# Minibinder variants against the PDZ domain of human PRKCA-binding protein

A tyrosine on a loop was the landmark of this site on the PDZ domain of human PRKCA-binding protein. Nearby lay a strand surface carrying another tyrosine and a valine, and an 83-residue minibinder rested two helices across the region. All structures here were computed rather than measured, so every effect on binding is a prediction too.

Target sequence: KVTLQKDAQNLIGISIGGGAQYCPCLYIVQVFDNTPAALDGTVAAGDEITGVNGRSIKGKTKVEVAKMIQEVKGEVTIHYNKLQ

Starting binder sequence: SNLDPVRVTFELDGKIYEVKAPNTPGAEKPARILRKIIRIMIRQFKKIEDPEIKRLFAEAILATVREIAEQLFGEFELKQLGN

The predicted pose of the binder on its target:
Amino acid sequence: KVTLQKDAQNLIGISIGGGAQYCPCLYIVQVFDNTPAALDGTVAAGDEITGVNGRSIKGKTKVEVAKMIQEVKGEVTIHYNKLQ
Amino acid sequence: SNLDPVRVTFELDGKIYEVKAPNTPGAEKPARILRKIIRIMIRQFKKIEDPEIKRLFAEAILATVREIAEQLFGEFELKQLGN
């Protein structure tokens, strides 16, 4: 897992893909330059997201997970698996 | 400069598909990311035994590829190649 500080826009700088009912994994698609995620360097495009602040994201859509991340203020902990 | 488009091809459920996108500077990184994510999804697809679920998973993979390609390339075409 990694804990990232939110920027002034309350963002960490990732985009998410996947989360379909029958293809349920959620992937980081992009880590945008000059963002908390990019400056930290822990997560990368292709990594799987498994949780937000200790909550499992199993069964959630990418929109729901983006909202979970957005609703957290200050800092957010992203649970992930590195792409093999 | 190379005018050939970027192409990412993959086989899913016995059919060949291709994502084609403009060959812009730095386009190889997005293509590499897409290939990696597709490989992971196909690995999971191959583990599915129930034919109905496997078919639904394949449809979801194509939708997911389209979504991710839109994020990575913006402009692209996804099509099944003929044979």
């Amino acid at each position: 897992k990694v804990t990232l500080q939110k920027d002034a826009q309350n963002l960490i700088g990732i985009s998410i893909g996947g989360g379909a009912q029958y293809c349920p994994c959620l992937y980081i698609v992009q880590v945008f330059d000059n963002t908390p995620a990019a400056l930290d360097g822990t997560v990368a495009a292709g990594d799987e997201i498994t949780g937000v602040n200790g909550r499992s994201i199993k069964g959630k859509t990418k929109v729901e997970v983006a909202k979970m991340i957005q609703e957290v203020k200050g800092e957010v902990t992203i649970h992930y698996n590195k792409l093999q | 400069s190379n005018l050939d488009p970027v192409r990412v091809t993959f086989e899913l459920d016995g059919k060949i598909y291709e994502v084609k996108a403009p060959n812009t500077p730095g386009a190889e990184k997005p293509a590499r990311i897409l290939r990696k994510i597709i490989r992971i999804m196909i690995r999971q697809f191959k583990k599915i035994e129930d034919p109905e679920i496997k078919r639904l998973f394949a449809e979801a993979i194509l939708a997911t590829v389209r979504e991710i390609a839109e994020q990575l390339f913006g402009e692209f075409e996804l099509k099944q190649l003929g044979n």

Each candidate was made by mutating the incumbent, the best binder up to that point, and was compared with it.

## 1. Phe57→Ser

Phe57, on the binder's second helix, lay against the target's loop residues Tyr22 and Cys23. Replacing it with serine was predicted to stabilize the complex, and this candidate became the incumbent. Ser57 formed a hydrogen bond to the Tyr22 backbone and binder Ile61 reached Cys23, although binder Glu67 lost contact with target Gly17. The small side chain may have let the loop settle against the helix while giving its backbone a polar partner.

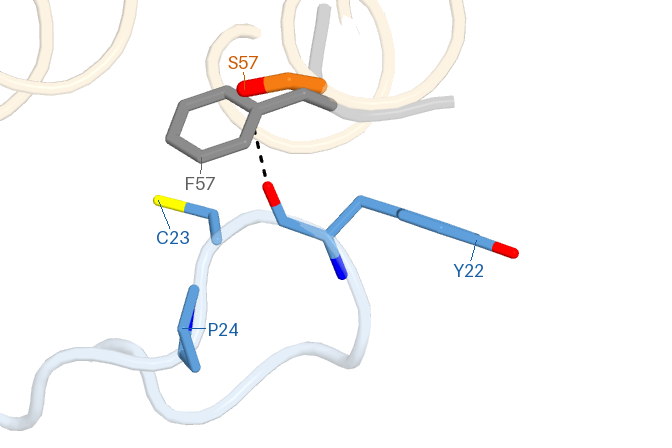
Phe57→Ser, with the old side chain in gray, the new one in orange, and target Tyr22, Cys23 and Pro24 in blue. Each close-up shows one of several predicted models, with close polar atoms joined by dashes; only those that persist from model to model count as bonds in the text.

## 2. Ile37→Leu and Leu56→Ile

Ile37, on the binder's first helix, touched target Tyr27, Val29 and Gly46, while Leu56, on the second, leaned on target Tyr22. The double mutant scored far below the incumbent. It could not be placed on the target with confidence. Both swaps preserved size and hydrophobicity, which points to side-chain branching, but their effects could not be separated.

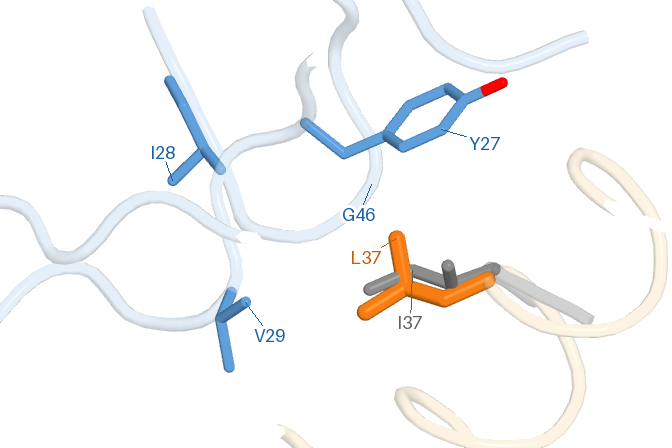
Ile37→Leu beside target Tyr27, Ile28, Val29 and Gly46.

## 3. Ala60→Met

The methyl group of Ala60, on the second helix, met target Tyr22 and Cys23. With methionine there, predicted affinity was lower. Met60 touched target Ala20 and Tyr22 but not Cys23, and binder Ile37 lost target Gly46. The longer chain probably did not fit the space alanine had occupied and nudged the binder out of position.

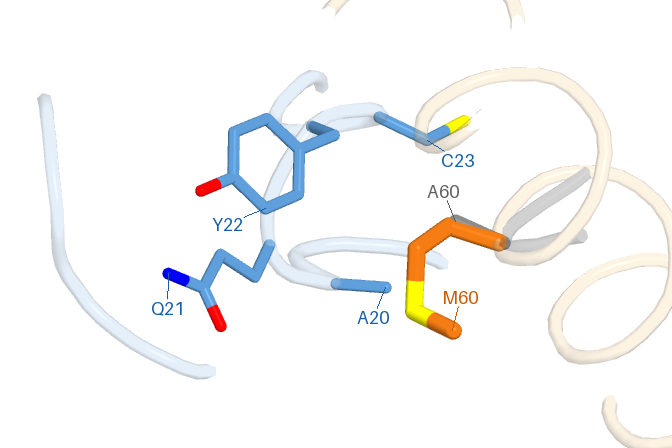
Ala60→Met with target Ala20, Gln21, Tyr22 and Cys23.

## 4. Leu56→Gln

Binder Leu56 offered a nonpolar surface to target Tyr22. Glutamine came out about level in the prediction, and leucine stayed. Gln56 still lay against the tyrosine and added a hydrogen bond to it, a gain perhaps offset by the cost of taking the amide out of water.

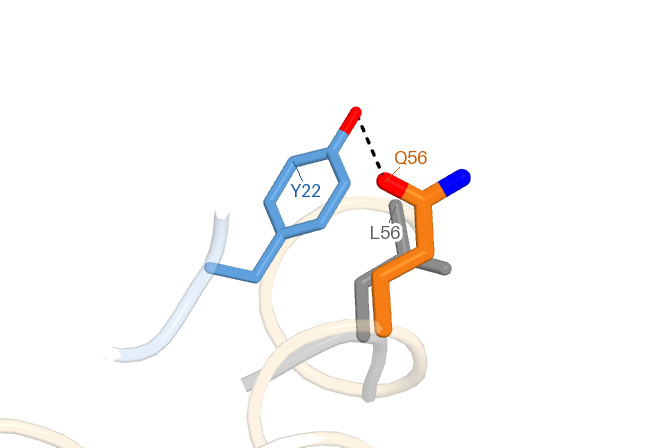
Leu56→Gln next to target Tyr22.

## 5. Glu67→Thr

Glu67, on the second helix, formed a salt bridge with Lys62 on a target helix and a hydrogen bond to the backbone of target Gly18. Threonine was predicted to destabilize the complex severely. Thr67 only grazed Lys62, both polar links were gone, and binder Gln71 lost its hydrogen bond to target Ser15. A short, neutral side chain apparently could supply neither the reach nor the charge of glutamate.

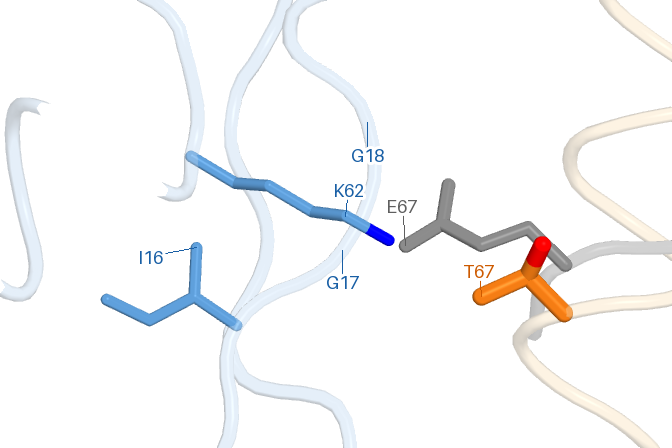
Glu67→Thr with target Ile16, Gly17, Gly18 and Lys62.

## 6. Ile37→Phe

Phenylalanine put an aromatic ring where binder Ile37 had covered target Tyr27, Val29 and Gly46. This candidate came out far behind in the prediction. No reliable bound arrangement emerged, so there were no new contacts to inspect. The ring may have been too bulky for the gap between the helix and the target.

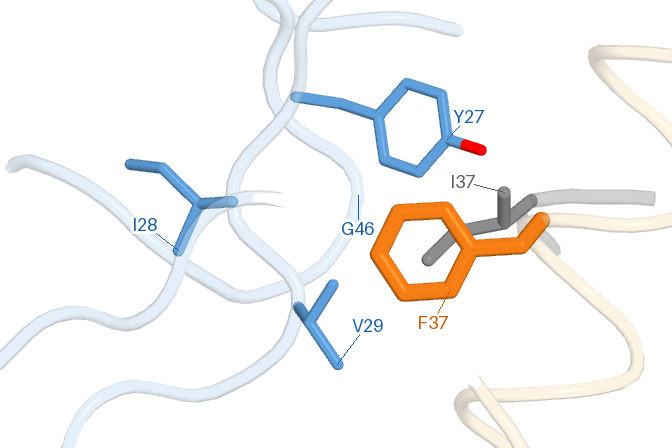
Ile37→Phe near target Tyr27, Ile28, Val29 and Gly46.

## 7. Ile37→Arg

The same isoleucine, over target Tyr27, Val29 and Gly46, was exchanged for a long, flexible, positively charged arginine. Predicted affinity was much lower. The binder's position became uncertain, plausibly because this largely nonpolar patch offered little room for the chain and little compensation for burying a charge.

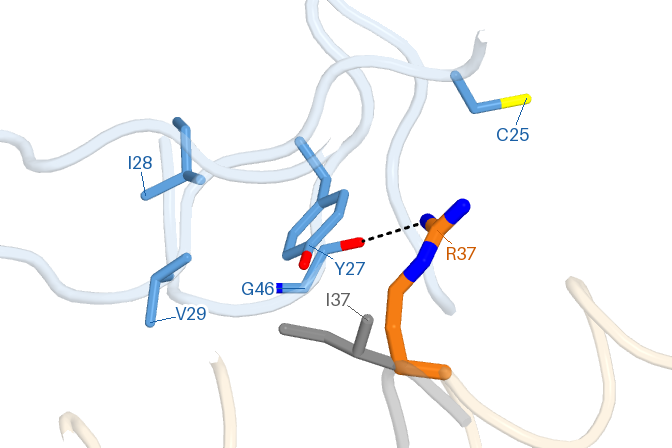
Ile37→Arg with target Cys25, Tyr27, Ile28, Val29 and Gly46.

## 8. Arg43→Leu

Arg43, on the first helix, only brushed target Gln84. The leucine variant scored about the same as the incumbent and was not kept. Leu43 had no lasting contact with the target; elsewhere, binder Glu67 regained target Gly17 and binder Leu72 lost target Gln30. Position 43 seemed too peripheral for this change of chemistry to matter much.

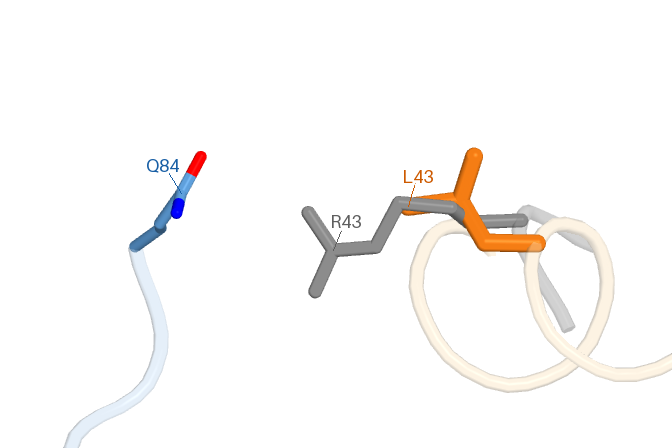
Arg43→Leu beside target Gln84.

## 9. Ile37→Tyr

Tyrosine brought a ring with a hydroxyl group to binder position 37, where isoleucine contacted target Tyr27, Val29 and Gly46. The candidate scored far below the incumbent. As with phenylalanine and arginine, the model gave no dependable placement. Together these results suggested a snug site suited to a compact aliphatic side chain.

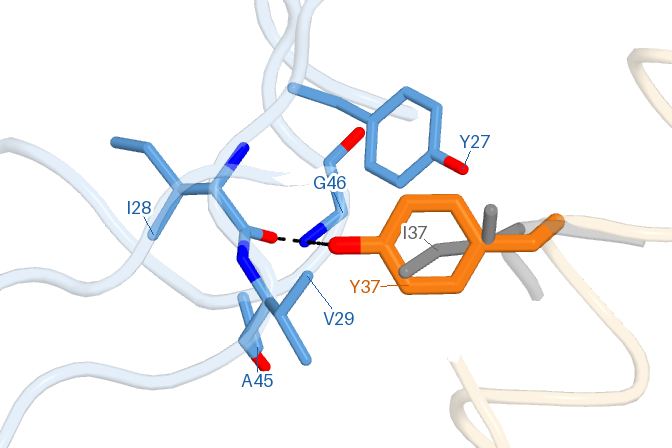
Ile37→Tyr among target Tyr27, Ile28, Val29, Ala45 and Gly46.

## 10. Thr64→Asp

Thr64, on the second helix, made only glancing contact with target Gly18, Ala20 and Cys23. Aspartate was predicted to destabilize the complex greatly. It left the binding geometry unresolved. Light as the original contacts were, the loop may have shielded this position from water enough to make an unpaired negative charge costly.

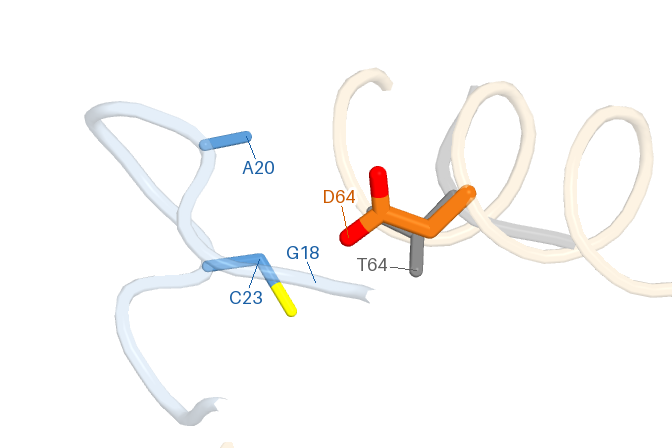
Thr64→Asp with target Gly18, Ala20 and Cys23.

## 11. Ile40→His

Ile40, on the first helix, rested on target Tyr27 and Leu83. With histidine, predicted affinity was much higher, and the mutation joined Ser57 in a new incumbent. His40 kept those contacts, reached target Cys25 and formed a hydrogen bond to Tyr27. Binder Thr64 also settled onto target Cys23, while binder Leu72 lost target Gln30. The imidazole probably suited this spot because it offered both a flat packing surface and a polar partner for the tyrosine.

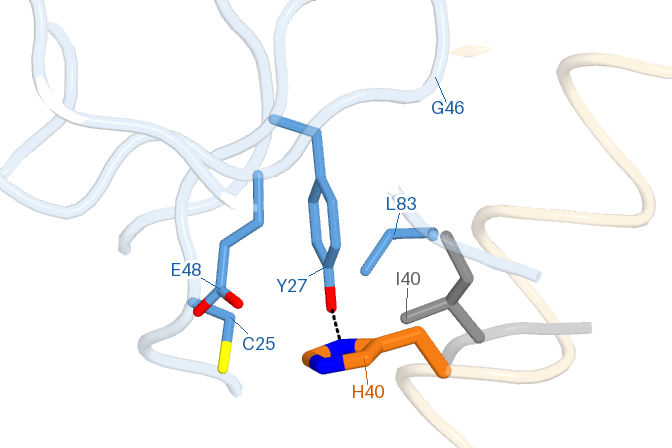
Ile40→His with target Cys25, Tyr27, Gly46, Glu48 and Leu83.

## 12. Ile33→Leu

Ile33, on the first helix, sat against Ala45 in a target loop. Leucine came out behind in the prediction. Leu33 still touched Ala45, but binder Lys36 lost target Gly46 and binder Thr64 lost target Cys23. Moving the branch point farther from the backbone may have shifted how the binder sat.

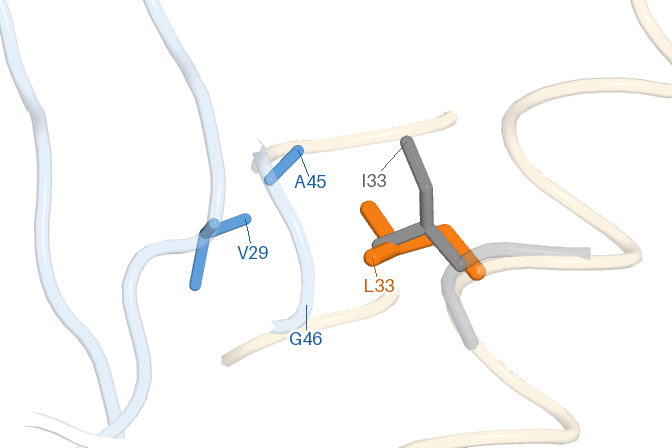
Ile33→Leu near target Val29, Ala45 and Gly46.

## 13. Ile33→Val

Valine trimmed a carbon from binder Ile33, the partner of target Ala45. Predicted affinity was essentially unchanged, and isoleucine remained. Val33 held the Ala45 contact with no changes elsewhere. Set beside leucine, this suggested that branching at the β-carbon, which valine and isoleucine share, mattered more than length.

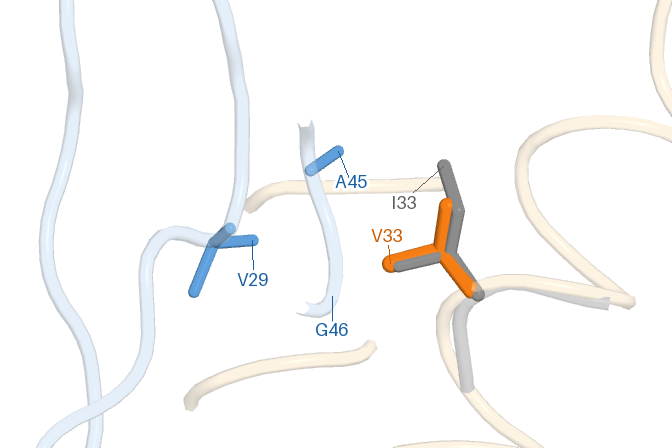
Ile33→Val near target Val29, Ala45 and Gly46.

## 14. Gln71→Tyr

Gln71, on the second helix, was hydrogen-bonded to target Ser15 and the backbone of target Ile16, and it touched target Val29. The tyrosine variant scored below the incumbent. Tyr71 kept only the Val29 contact. Binder His40 gained a hydrogen bond to target Glu48, but binder Lys36 and Thr64 parted from target Gly46 and Cys23, respectively. The rigid ring likely could not reproduce the amide's bonding along the target strand.

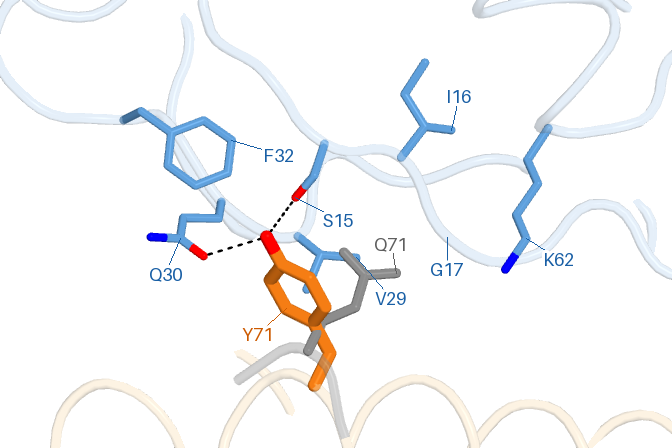
Gln71→Tyr with target residues including Ser15, Ile16, Val29 and Gln30.

## 15. Thr64→Asn

In the incumbent, Thr64 now lay against target Cys23. Asparagine made no clear difference to the prediction and was not carried forward. Asn64 touched target Gly18 and Cys23 and formed a hydrogen bond to the backbone of target Gly19. Binder Ile68 reached target Gly17, and binder Gln71 gained a hydrogen bond to target Gln30. In exchange, binder Ala60 lost Cys23 and binder Glu67 lost its bond to the Gly18 backbone.

These gains and losses appeared to cancel. Because asparagine resembles aspartate in size, charge was the likelier cause of aspartate's result, although the two were tried on different incumbents.

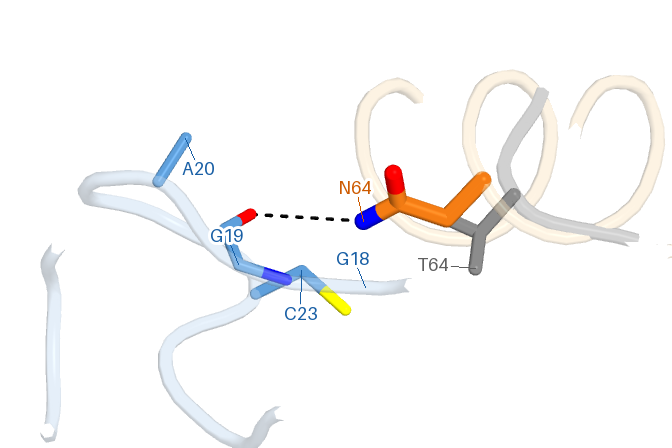
Thr64→Asn with target Gly18, Gly19, Ala20 and Cys23.

## 16. Pro30→Gly and Leu81→Ile

Neither Pro30, in the binder's first helix, nor Leu81, in its third strand, had a persistent contact with the target. The pair of mutations came out ahead in the prediction, and both passed into the incumbent. Gly30 and Ile81 did not engage the target either, so contacts did not explain the gain. An effect on the binder's own fold was possible, but neither mutation was tested alone.

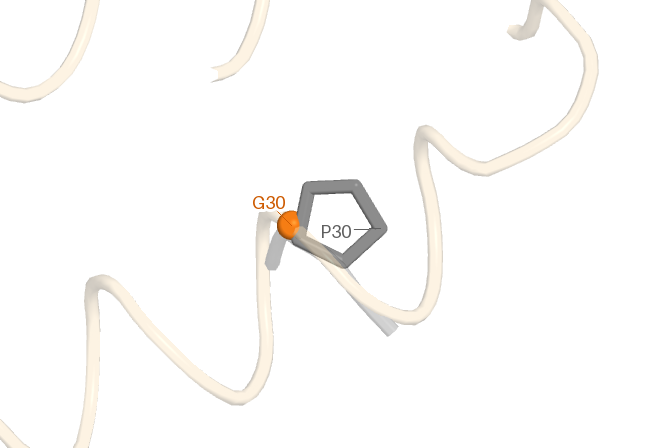
Pro30→Gly, with no target residue near enough to be drawn.

## 17. Leu56→Gln

Binder Leu56, still resting on target Tyr22, was changed to glutamine again, now alongside His40, Gly30 and Ile81. The candidate scored on a par with the incumbent, which kept its leucine. Gln56 once more combined packing on Tyr22 with a hydrogen bond to it, suggesting that either side chain could cover the tyrosine adequately.

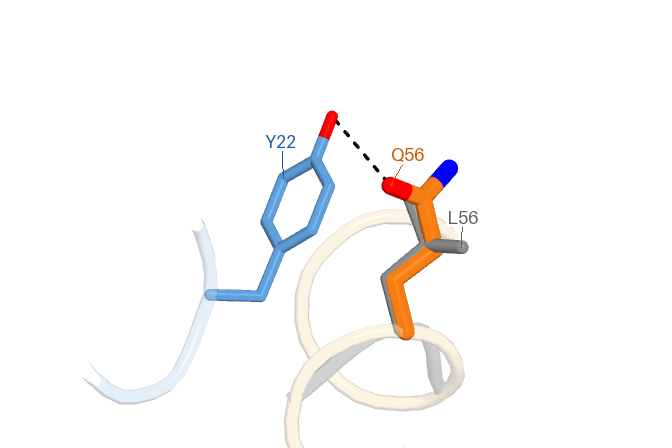
Leu56→Gln beside target Tyr22.

## 18. Ser57→Leu and Ile61→Trp

On the second helix, Ser57 touched target Tyr22 and was hydrogen-bonded to its backbone, while Ile61 met target Cys23. Enlarging both was predicted to destabilize the complex. Leu57 had no sustained target contact, whereas Trp61 took over the backbone hydrogen bond and spread across target Tyr22, Cys23 and Pro24. Binder Ile68 gained target Gly17, and the backbone of binder Gln71 bonded to target Gln30.

However, binder Ile53 and Leu56 came away from Tyr22, and binder Ala60 from Cys23. The added bulk may have pried the loop off that stretch of helix, though the share of each mutation was unknown.

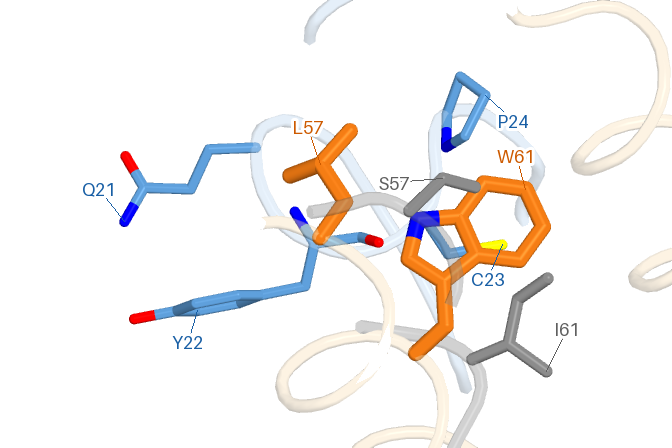
Ser57→Leu and Ile61→Trp with target Gln21, Tyr22, Cys23 and Pro24.

## The final design and what the target favors

Candidate 16 was the best overall. It carried Pro30→Gly, Ile40→His, Phe57→Ser and Leu81→Ile, and its predicted affinity was far higher than that of the starting binder.

Final binder sequence: SNLDPVRVTFELDGKIYEVKAPNTPGAEKGARILRKIIRHMIRQFKKIEDPEIKRLSAEAILATVREIAEQLFGEFELKQIGN

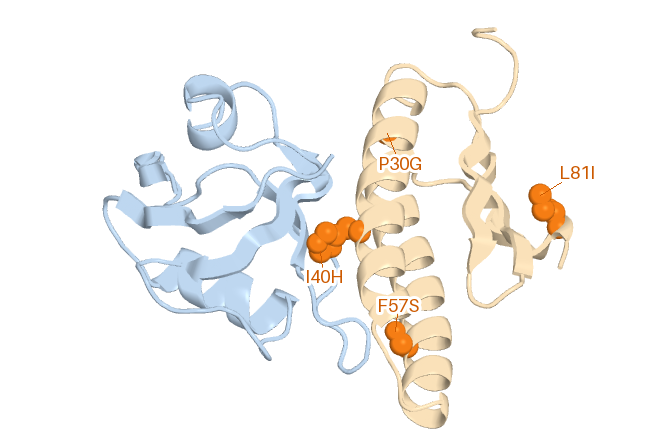
The whole final complex, with the target in pale blue, the binder in pale orange and the side chains that differ from the start as orange spheres.

On the binder's first helix, the predictions favored isoleucine at 37 against target Tyr27 and Gly46, and histidine at 40 to both cover Tyr27 and hydrogen-bond with it. A β-branched residue at 33 suited target Ala45, while position 43 seemed to matter little.

On the second helix, they favored small side chains facing the target loop at Tyr22 and Cys23: serine at 57, alanine at 60, and neutral threonine or asparagine at 64. Position 56 accepted leucine or glutamine. Farther along, longer polar residues were preferred, with glutamate at 67 for target Lys62 and Gly18, and glutamine at 71 for target Ser15 and Ile16.

The predictions weighed most heavily against aromatic residues or arginine at binder position 37, a negative charge at 64 and the loss of glutamate at 67. They also disfavored leucine at 33, tyrosine at 71 and extra bulk against the target's Tyr22 loop, even when that bulk made new contacts of its own.